Side-chain swaps in a minibinder for a perlecan laminin IV domain

The starting design was a helical minibinder of 68 residues, modelled against the laminin IV type A domain of mouse basement membrane-specific heparan sulfate proteoglycan core protein, also called perlecan. All structures and binding effects described here were computed, and none was measured.

Target sequence: ISTHFAPGDFQGFALVNPQRNSQLTGGFTVEPVHDGARLSFSNFAHLGQESFYWQLPEIYQGDKVAAYGGKLRYTLSYTAGPQGSPLLDPDIQITGNNIMLVASQPALQGPERRSYEIIFREEFWRRPDGQPATREHLLMALADLDELLVRATFSSVPRAASISAVSLEGAQPGPSSGPRALEVEE

Starting design: SNLSPAGKEDLRMYRRMLSNIKKIKKVDPEAYRKLAKYYKALVAEAKKEPFPEPVKEAIKEYEEFLDQ

A model of the two together, with the target as the first chain:
């Protein structure tokens, strides 16, 4: 699964604050980048000090057991406003079957774009209380994925955020390479 | 039947839980065994609740699957 942004076509992406159940589905711009386009938002000034996440659209949700052992890739950029404080929230959050798992990524420093990946294996995920994820809980969350969130803002006073190069691939996307692996299907 | 909104949500939840754990059993029997142990404990607590009959039936169906 890959995302291709175009002017006026936000591919079903939103910005959300999961703690306040707020959602932004508009006010985005699509800008060209080296290998495609990015989805950008900069109208934070009127939203107060909130933590926002990119909510990935329905194509990245539902039955994603085949994503086990695969990876999500995405590229982020972020510009902080003046005098904001760093946020300590998780960098990625998934929810499915009443199971929430979270993950951390290297810090996004400065305005340069940074590419990320996260592997859907239990060693890279944890429960919100900090305990490690288990394979069985990760599989159960992926079996009926309700939400996939990627951190959009990295300080309490955001100025601009963008996401690009979003793709989801399963483990071993070619012919079988041994025991039957789970694959992501489109 | 004449379930409240909360009762309808409970019914949907248990039916979804059953459907999803069946998927895991097919894909990864070892992960299923660990999940079944966990969910058996949750079902035992759920049976103590005064659920409407359709929800009780869904919980019973789920429990019967977990006991296989």

The binder sat with its first two helices against a helical stretch of the target. At the center, binder I24, L35 and Y39 gathered around target M140, with I24 also reaching target L139. Along helix 1, binder R16 formed salt bridges with target D144 and D146, binder N20 hydrogen-bonded to target N97 and D144, binder K23 paired with target D63, and binder V27 rested on target V65. In the following loop, binder D28 paired with target R135, while A31, K34 and L35 of helix 2 lay against target E136. Each candidate was made from, and compared with, the best design up to that point, called the working design.

The first candidate changed R to H at position 16 and was predicted to bind worse. Arginine had offered a long, positively charged side chain to target D144 and D146. Histidine is shorter and mostly uncharged, so it probably served this acidic patch less well, although the model could not place the new complex reliably.

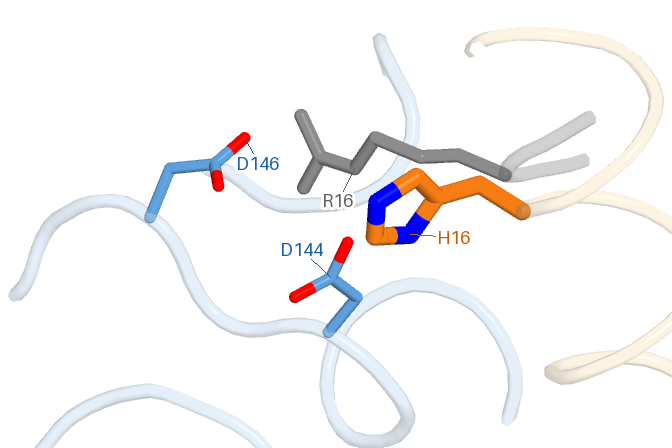
The R to H swap at position 16 near target D144 and D146, with the old side chain in gray, the new one in orange and target residues in blue. Each close-up shows one of several predicted models, with close polar atoms joined by dashes; only those that persist from model to model count as bonds in the text.

Swapping I to W at position 24 was predicted to be strongly deleterious. Isoleucine had fitted against target L139 and M140 in the middle of the interface. No dependable binding arrangement emerged with tryptophan, and a reasonable inference was that its large ring system could not fit that space.

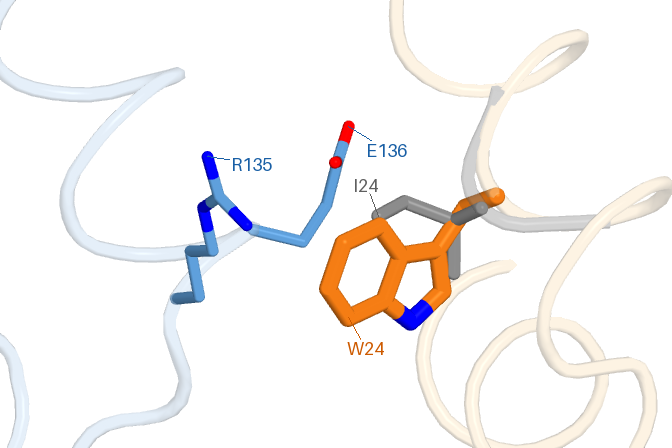
The I to W swap at position 24 with target R135 and E136, the old binder overlaid on the new pose.

The next candidate combined N to R at position 20, L to Y at position 35 and Y to S at position 38, and the calculation heavily disfavored it. Binder N20 had been enclosed by target N97, M140, A143 and D144, and binder L35 had leaned on target E136 and M140, whereas Y38 had no persistent partner. The new pose was uncertain. Larger side chains at 20 and 35 may have crowded the interface, but the loss could not be assigned to any one swap.

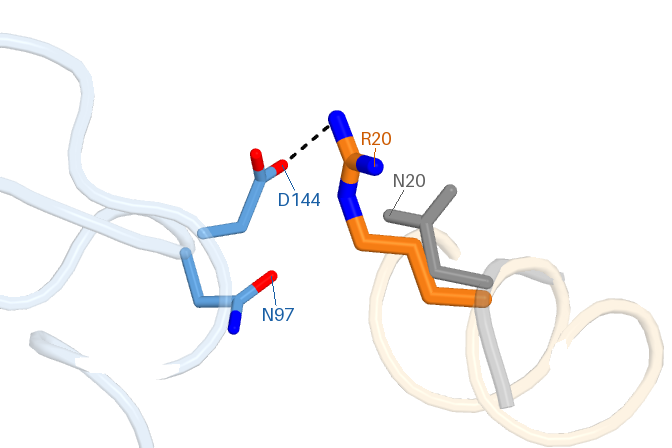
The N to R swap at position 20 with target N97 and D144, the old binder superimposed on the new pose.

With I to W at position 21, the design was predicted to bind far worse. This helix 1 isoleucine had only grazed target M140, yet with tryptophan the model found no trustworthy placement for the binder. The bulky ring may have disturbed either the interface or the packing of the binder's own helices.

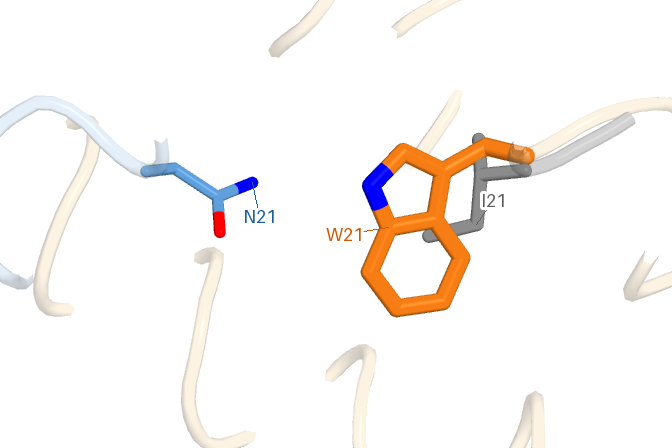
The I to W swap at binder position 21 with target N21, the old binder laid over the new pose.

Changing M to T at position 13 was expected to hurt. Methionine, on helix 1, had brushed target N98, and threonine made no lasting contact. Binder Y39 gained a hydrogen bond to the backbone of target N97, but binder N20 lost its packing against target N97 and M140, and binder V27 eased away from target V65. The cost may have come from a small shift in how the helix sat.

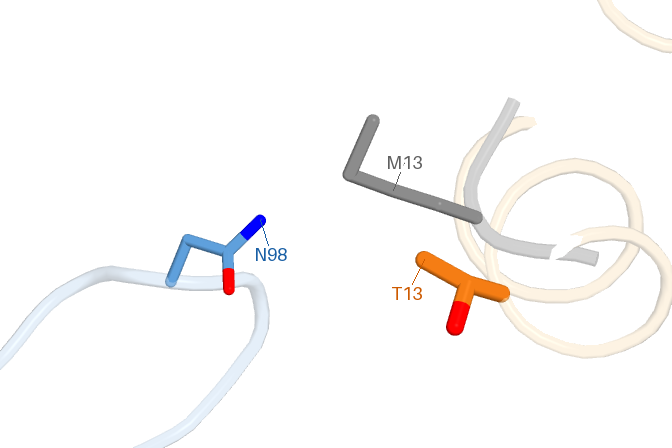
The M to T swap at position 13, shown with target N98.

A candidate with R to K at position 16 was less likely to bind, by the model. Lysine kept the positive charge that had faced target D144 and D146, but the complex was too uncertain for its contacts to be read. In this background charge alone seemed insufficient, perhaps because arginine's broad tip spans neighboring carboxylates more easily.

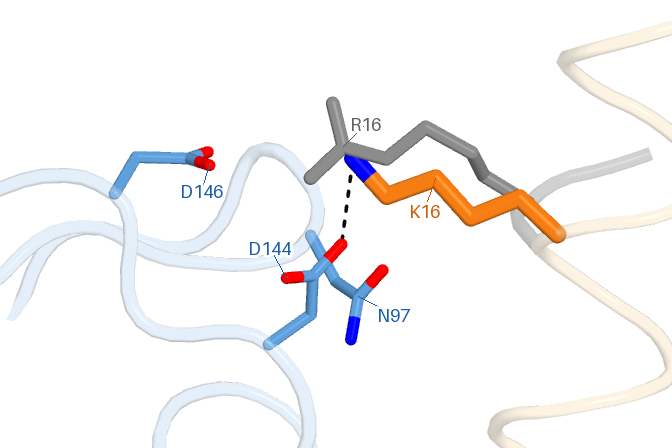
The R to K swap at position 16, shown with target N97, D144 and D146.

At the same site, R to N at position 16 was predicted to be probably deleterious. The short, neutral asparagine gave up the salt bridges and only skimmed target N97 and D144, while binder M13 settled against target N98. Lost charge pairing would account for a penalty, though the outcome carried some doubt.

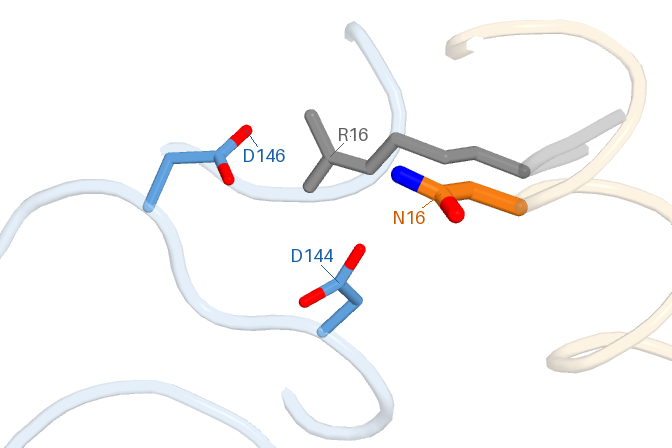
The R to N swap at position 16 beside target D144 and D146.

The swap of I to F at position 21 was predicted to be neutral. Phenylalanine made fuller contact with target M140, and binder R16, I24 and V27 gained packing against target D144, A143 and A181, respectively. However, R16 lost its salt bridge to target D146, and binder N20 loosened from target N97 and M140. Gains and losses apparently cancelled, and the starting sequence remained the working design.

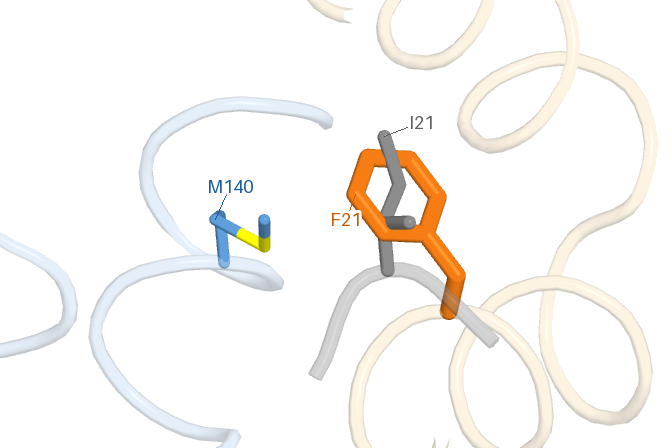
The I to F swap at position 21 beside target M140.

On its own, Y to S at position 38 was predicted to bind better. Neither residue at this helix 2 site held a steady contact with the target, so the contacts did not explain the gain. The result did suggest that the earlier three-swap candidate had suffered from its changes at 20, 35 or both. S38 entered the working design.

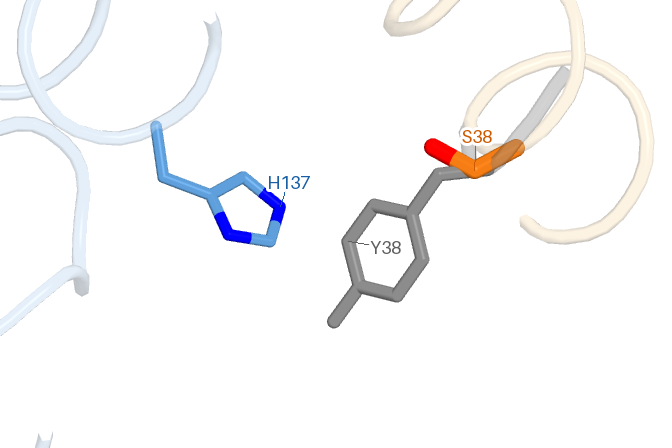
The Y to S swap at position 38, shown with target H137.

Pairing R to N at position 16 with I to F at position 21 left predicted binding about the same. The salt bridges to target D144 and D146 disappeared, and binder N20 lost its hold on target D144 and M140. In exchange, binder F21, I24, K26 and V27 lay against target M140, A143, P179 and L182, respectively. Added packing may have offset the lost polar contacts. Neither swap was kept.

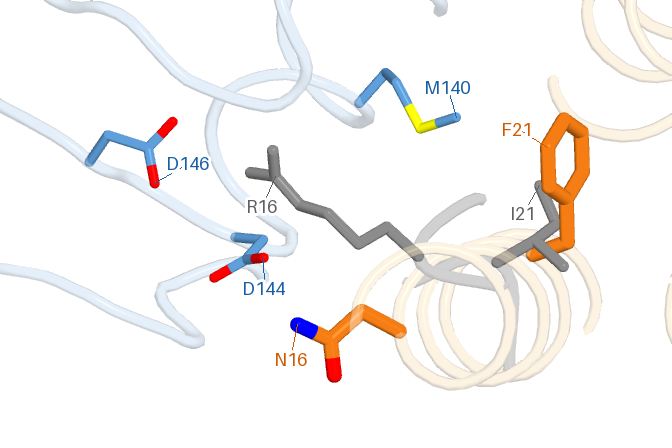
The swaps of R to N at position 16 and I to F at position 21, with target M140, D144 and D146.

Another candidate carried N to S at position 20, K to R at position 23 and E to D at position 64, and it was predicted to bind far better. Serine kept the hydrogen bond to target N97 and the contact with M140, while giving up asparagine's contacts with A143 and D144. Arginine, like lysine before it, paired with target D63 and hydrogen-bonded to the backbone of target A143. Position 64, on helix 3, had no regular partner in either form. Binder I24 now reached target A143, so the smaller residue at 20 may have let helix 1 seat more snugly, but no swap was tested alone. All three were carried forward.

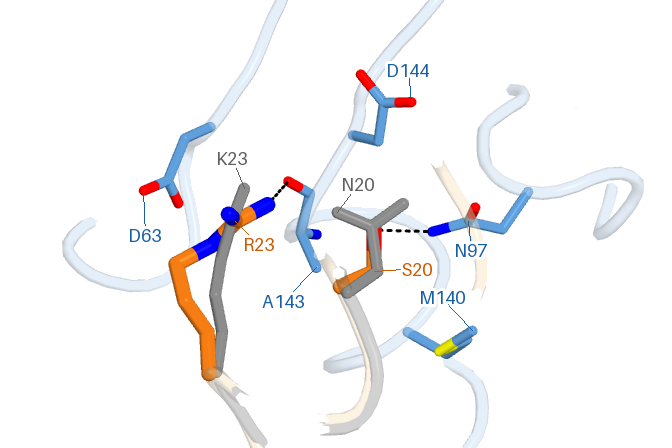
The swaps of N to S at position 20 and K to R at position 23, with target D63, N97, M140, A143 and D144.

Together, M to G at position 13, M to E at position 17 and R to K at position 23 were neither favored nor disfavored by the calculation. Glycine dropped a faint contact with target N98, glutamate lay against target M140, and lysine reproduced arginine's contacts. Elsewhere, binder I21 closed on target M140, binder K34 came near the similarly charged target R135, and binder R16 lost packing against target D144. The result hinted that arginine at 23 was not essential to the preceding gain. The working design stayed as it was.

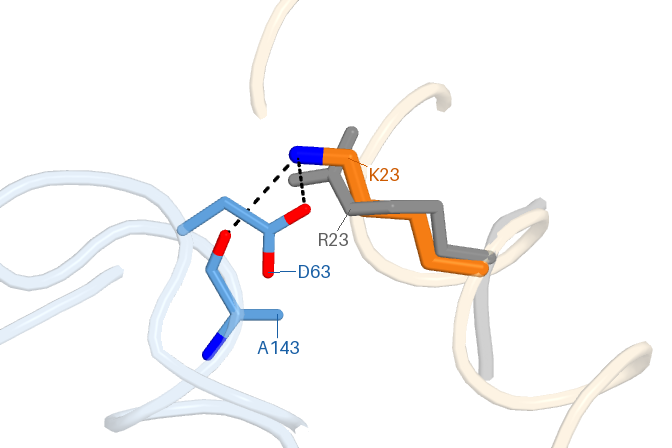
The R to K swap at position 23 beside target D63 and A143.

Changing S to E at position 38 was predicted to be beneficial. Serine had made no sustained contact, whereas the longer glutamate reached target H137 and formed a hydrogen bond. Extending helix 2's contact to this histidine was a plausible source of the gain, though the swap did not separate the hydrogen bond from other effects, such as glutamate's greater preference for helices. E38 joined the working design.

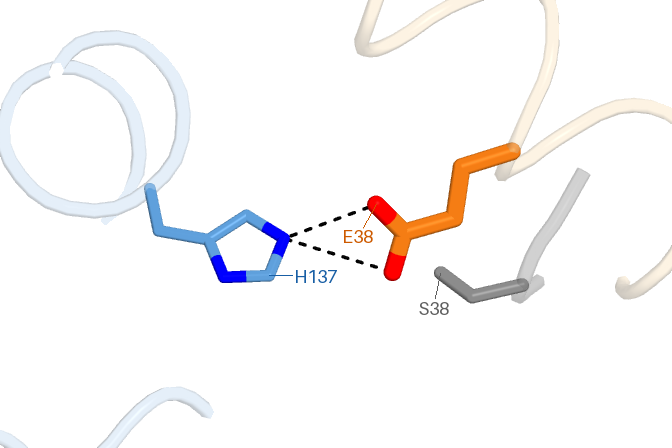
The S to E swap at position 38 beside target H137.

With V to F at position 27, the design was about as likely to bind as before, by the model. Valine, at the end of helix 1, had been in only light contact with target V65, while phenylalanine spread across target V65, Y68 and L139. Binder E38 also gained packing against target H137, and binder R16 lost it against target D144. The broader hydrophobic contact brought no clear predicted benefit, and valine stayed.

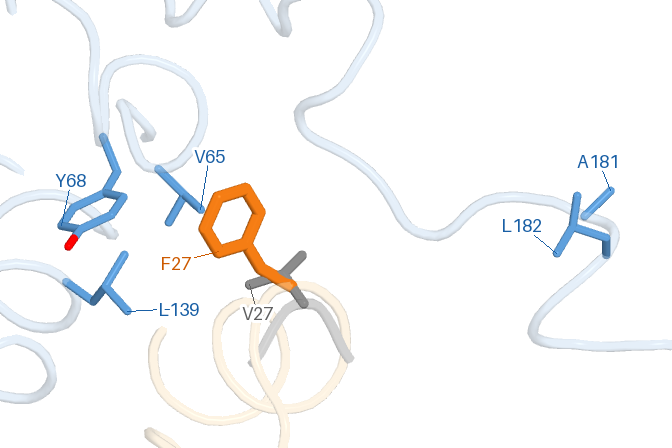
The V to F swap at position 27, with target V65, Y68, L139, A181 and L182.

The combination of R to K at position 16, R to K at position 23 and P to E at position 54 was predicted to be neutral. Binder K16 lay against target N97 and D144, hydrogen-bonded to the D144 backbone and formed a salt bridge with D146. Binder K23 kept the pairing with target D63 and bonded to the backbone of target A143, while position 54 on helix 3 stayed out of the interface. Lysine at 16 had been disfavored in the starting design, so its acceptance here probably depended on the accumulated or accompanying swaps. The candidate was not adopted.

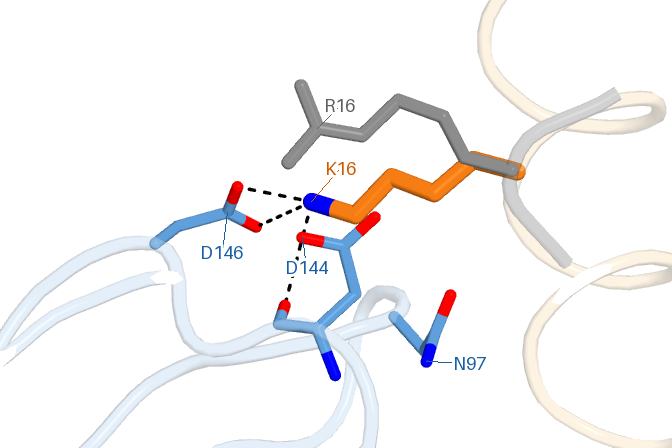
The R to K swap at position 16 among target N97, D144 and D146.

A candidate joining I to Y at position 21 with R to K at position 23 was predicted to bind far worse. Tyrosine pressed against target M140, and lysine held the salt bridge to target D63. However, binder R16, I24 and Y39 lost their packing against target D144, A143 and M140, respectively. Since K23 had appeared in neutral candidates, tyrosine was the likelier cause. Phenylalanine had been tolerated at 21 in earlier backgrounds, which suggested that the added hydroxyl, like tryptophan's ring, was too large or too polar for the site.

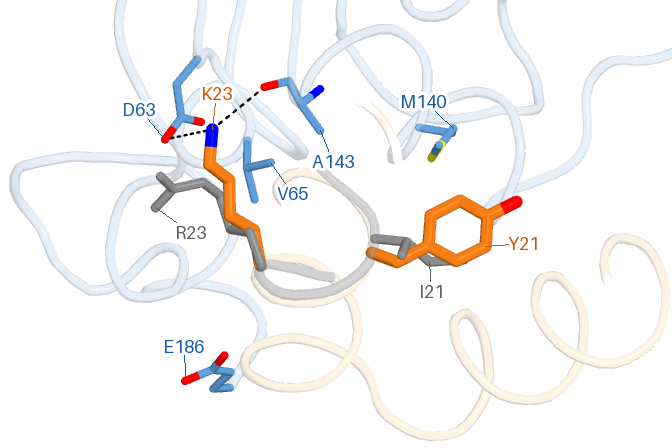
The swaps of I to Y at position 21 and R to K at position 23, with target D63, V65, M140, A143 and E186.

Swapping M to I at position 17 along with Y to L at position 62 was expected to help slightly. Isoleucine on helix 1 rested against target M140 as methionine had, and leucine on helix 3 gave up tyrosine's marginal contact with the same residue. Binder E38 gained packing against target H137 but also came close to the negative charge of target E136. The small gain may have reflected subtle repacking and could not be credited to either swap alone. Both went into the working design.

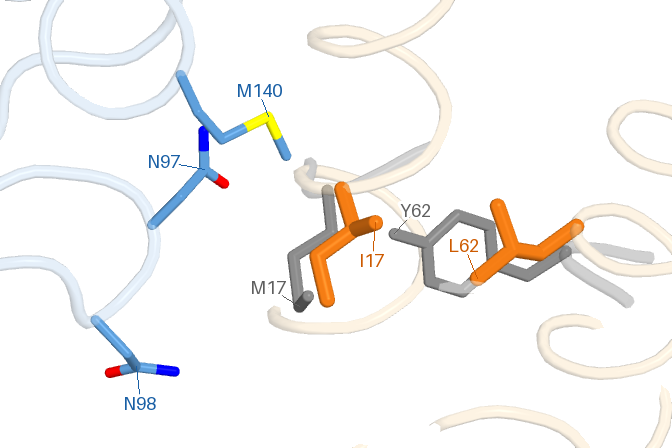
The swaps of M to I at position 17 and Y to L at position 62, with target N97, N98 and M140.

The swap of E to L at position 38 made little difference to predicted binding. Leucine lost the hydrogen bond and only brushed target H137, but it also removed the like-charge approach to target E136. Meanwhile, binder E30 formed a salt bridge with target R135, and binder I21 settled against target M140. These changes may have balanced, and the hydrogen bond appeared dispensable. Leucine and glutamate both suit helices, which may also have mattered. E38 was retained.

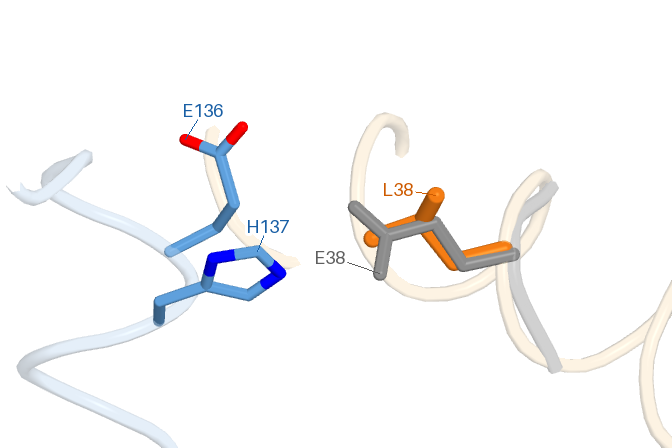
The E to L swap at position 38 beside target E136 and H137.

Changing V to S at position 27 was slightly disfavored by the calculation. Both side chains made only glancing contact with target V65. Binder I21 gained packing against target M140 and binder E38 moved clear of target E136, neither of which explained a loss. Since phenylalanine had been neutral here, a mild preference for a nonpolar residue was a reasonable inference. Valine was kept.

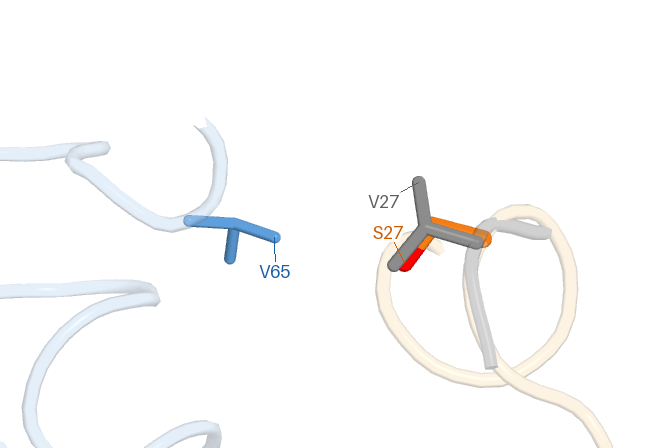
The V to S swap at position 27 beside target V65.

The best design overall was the candidate that introduced I17 and L62, and it was predicted to bind far better than the start, with a confidently modelled interface. It differed from the start by M to I at position 17, N to S at position 20, K to R at position 23, Y to E at position 38, Y to L at position 62 and E to D at position 64.

Final design: SNLSPAGKEDLRMYRRILSSIKRIKKVDPEAYRKLAKEYKALVAEAKKEPFPEPVKEAIKELEDFLDQ

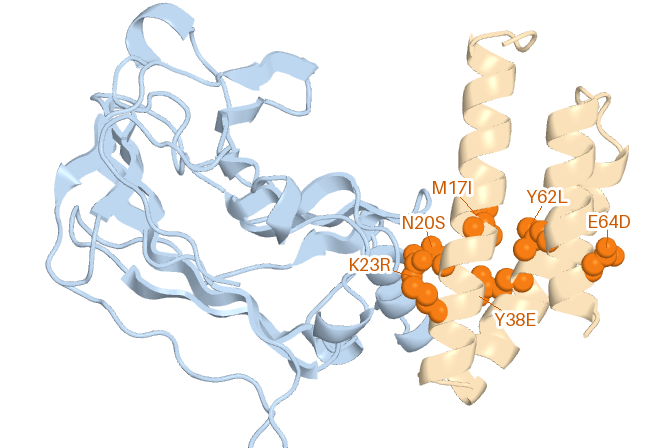
The whole final complex, with the target in pale blue, the binder in pale orange and the side chains that differ from the start as orange spheres.

For this target, the predictions favored a closely fitted hydrophobic center around target L139, M140 and A143, supplied by binder I17, I24, L35 and Y39. Beside it, they favored a design with a small polar serine at 20 bonding to target N97, although that swap was never isolated. Complementary charges surrounded the center: arginine or lysine at 23 for target D63, aspartate at 28 for target R135 (a position never varied), and a positive residue at 16 for target D144 and D146. Arginine was the most dependable choice at 16, with lysine and asparagine tolerated only in combination with other swaps.

At the edges, the predictions favored glutamate at 38 near target H137, with leucine about equal, serine behind and tyrosine behind that. They mildly preferred a nonpolar residue at 27 near target V65, and disfavored threonine at 13 and histidine at 16. The changes they most strongly counted against all added bulk near the center: tryptophan at 21 or 24, the candidate with tyrosine at 21, and the candidate with arginine at 20 and tyrosine at 35.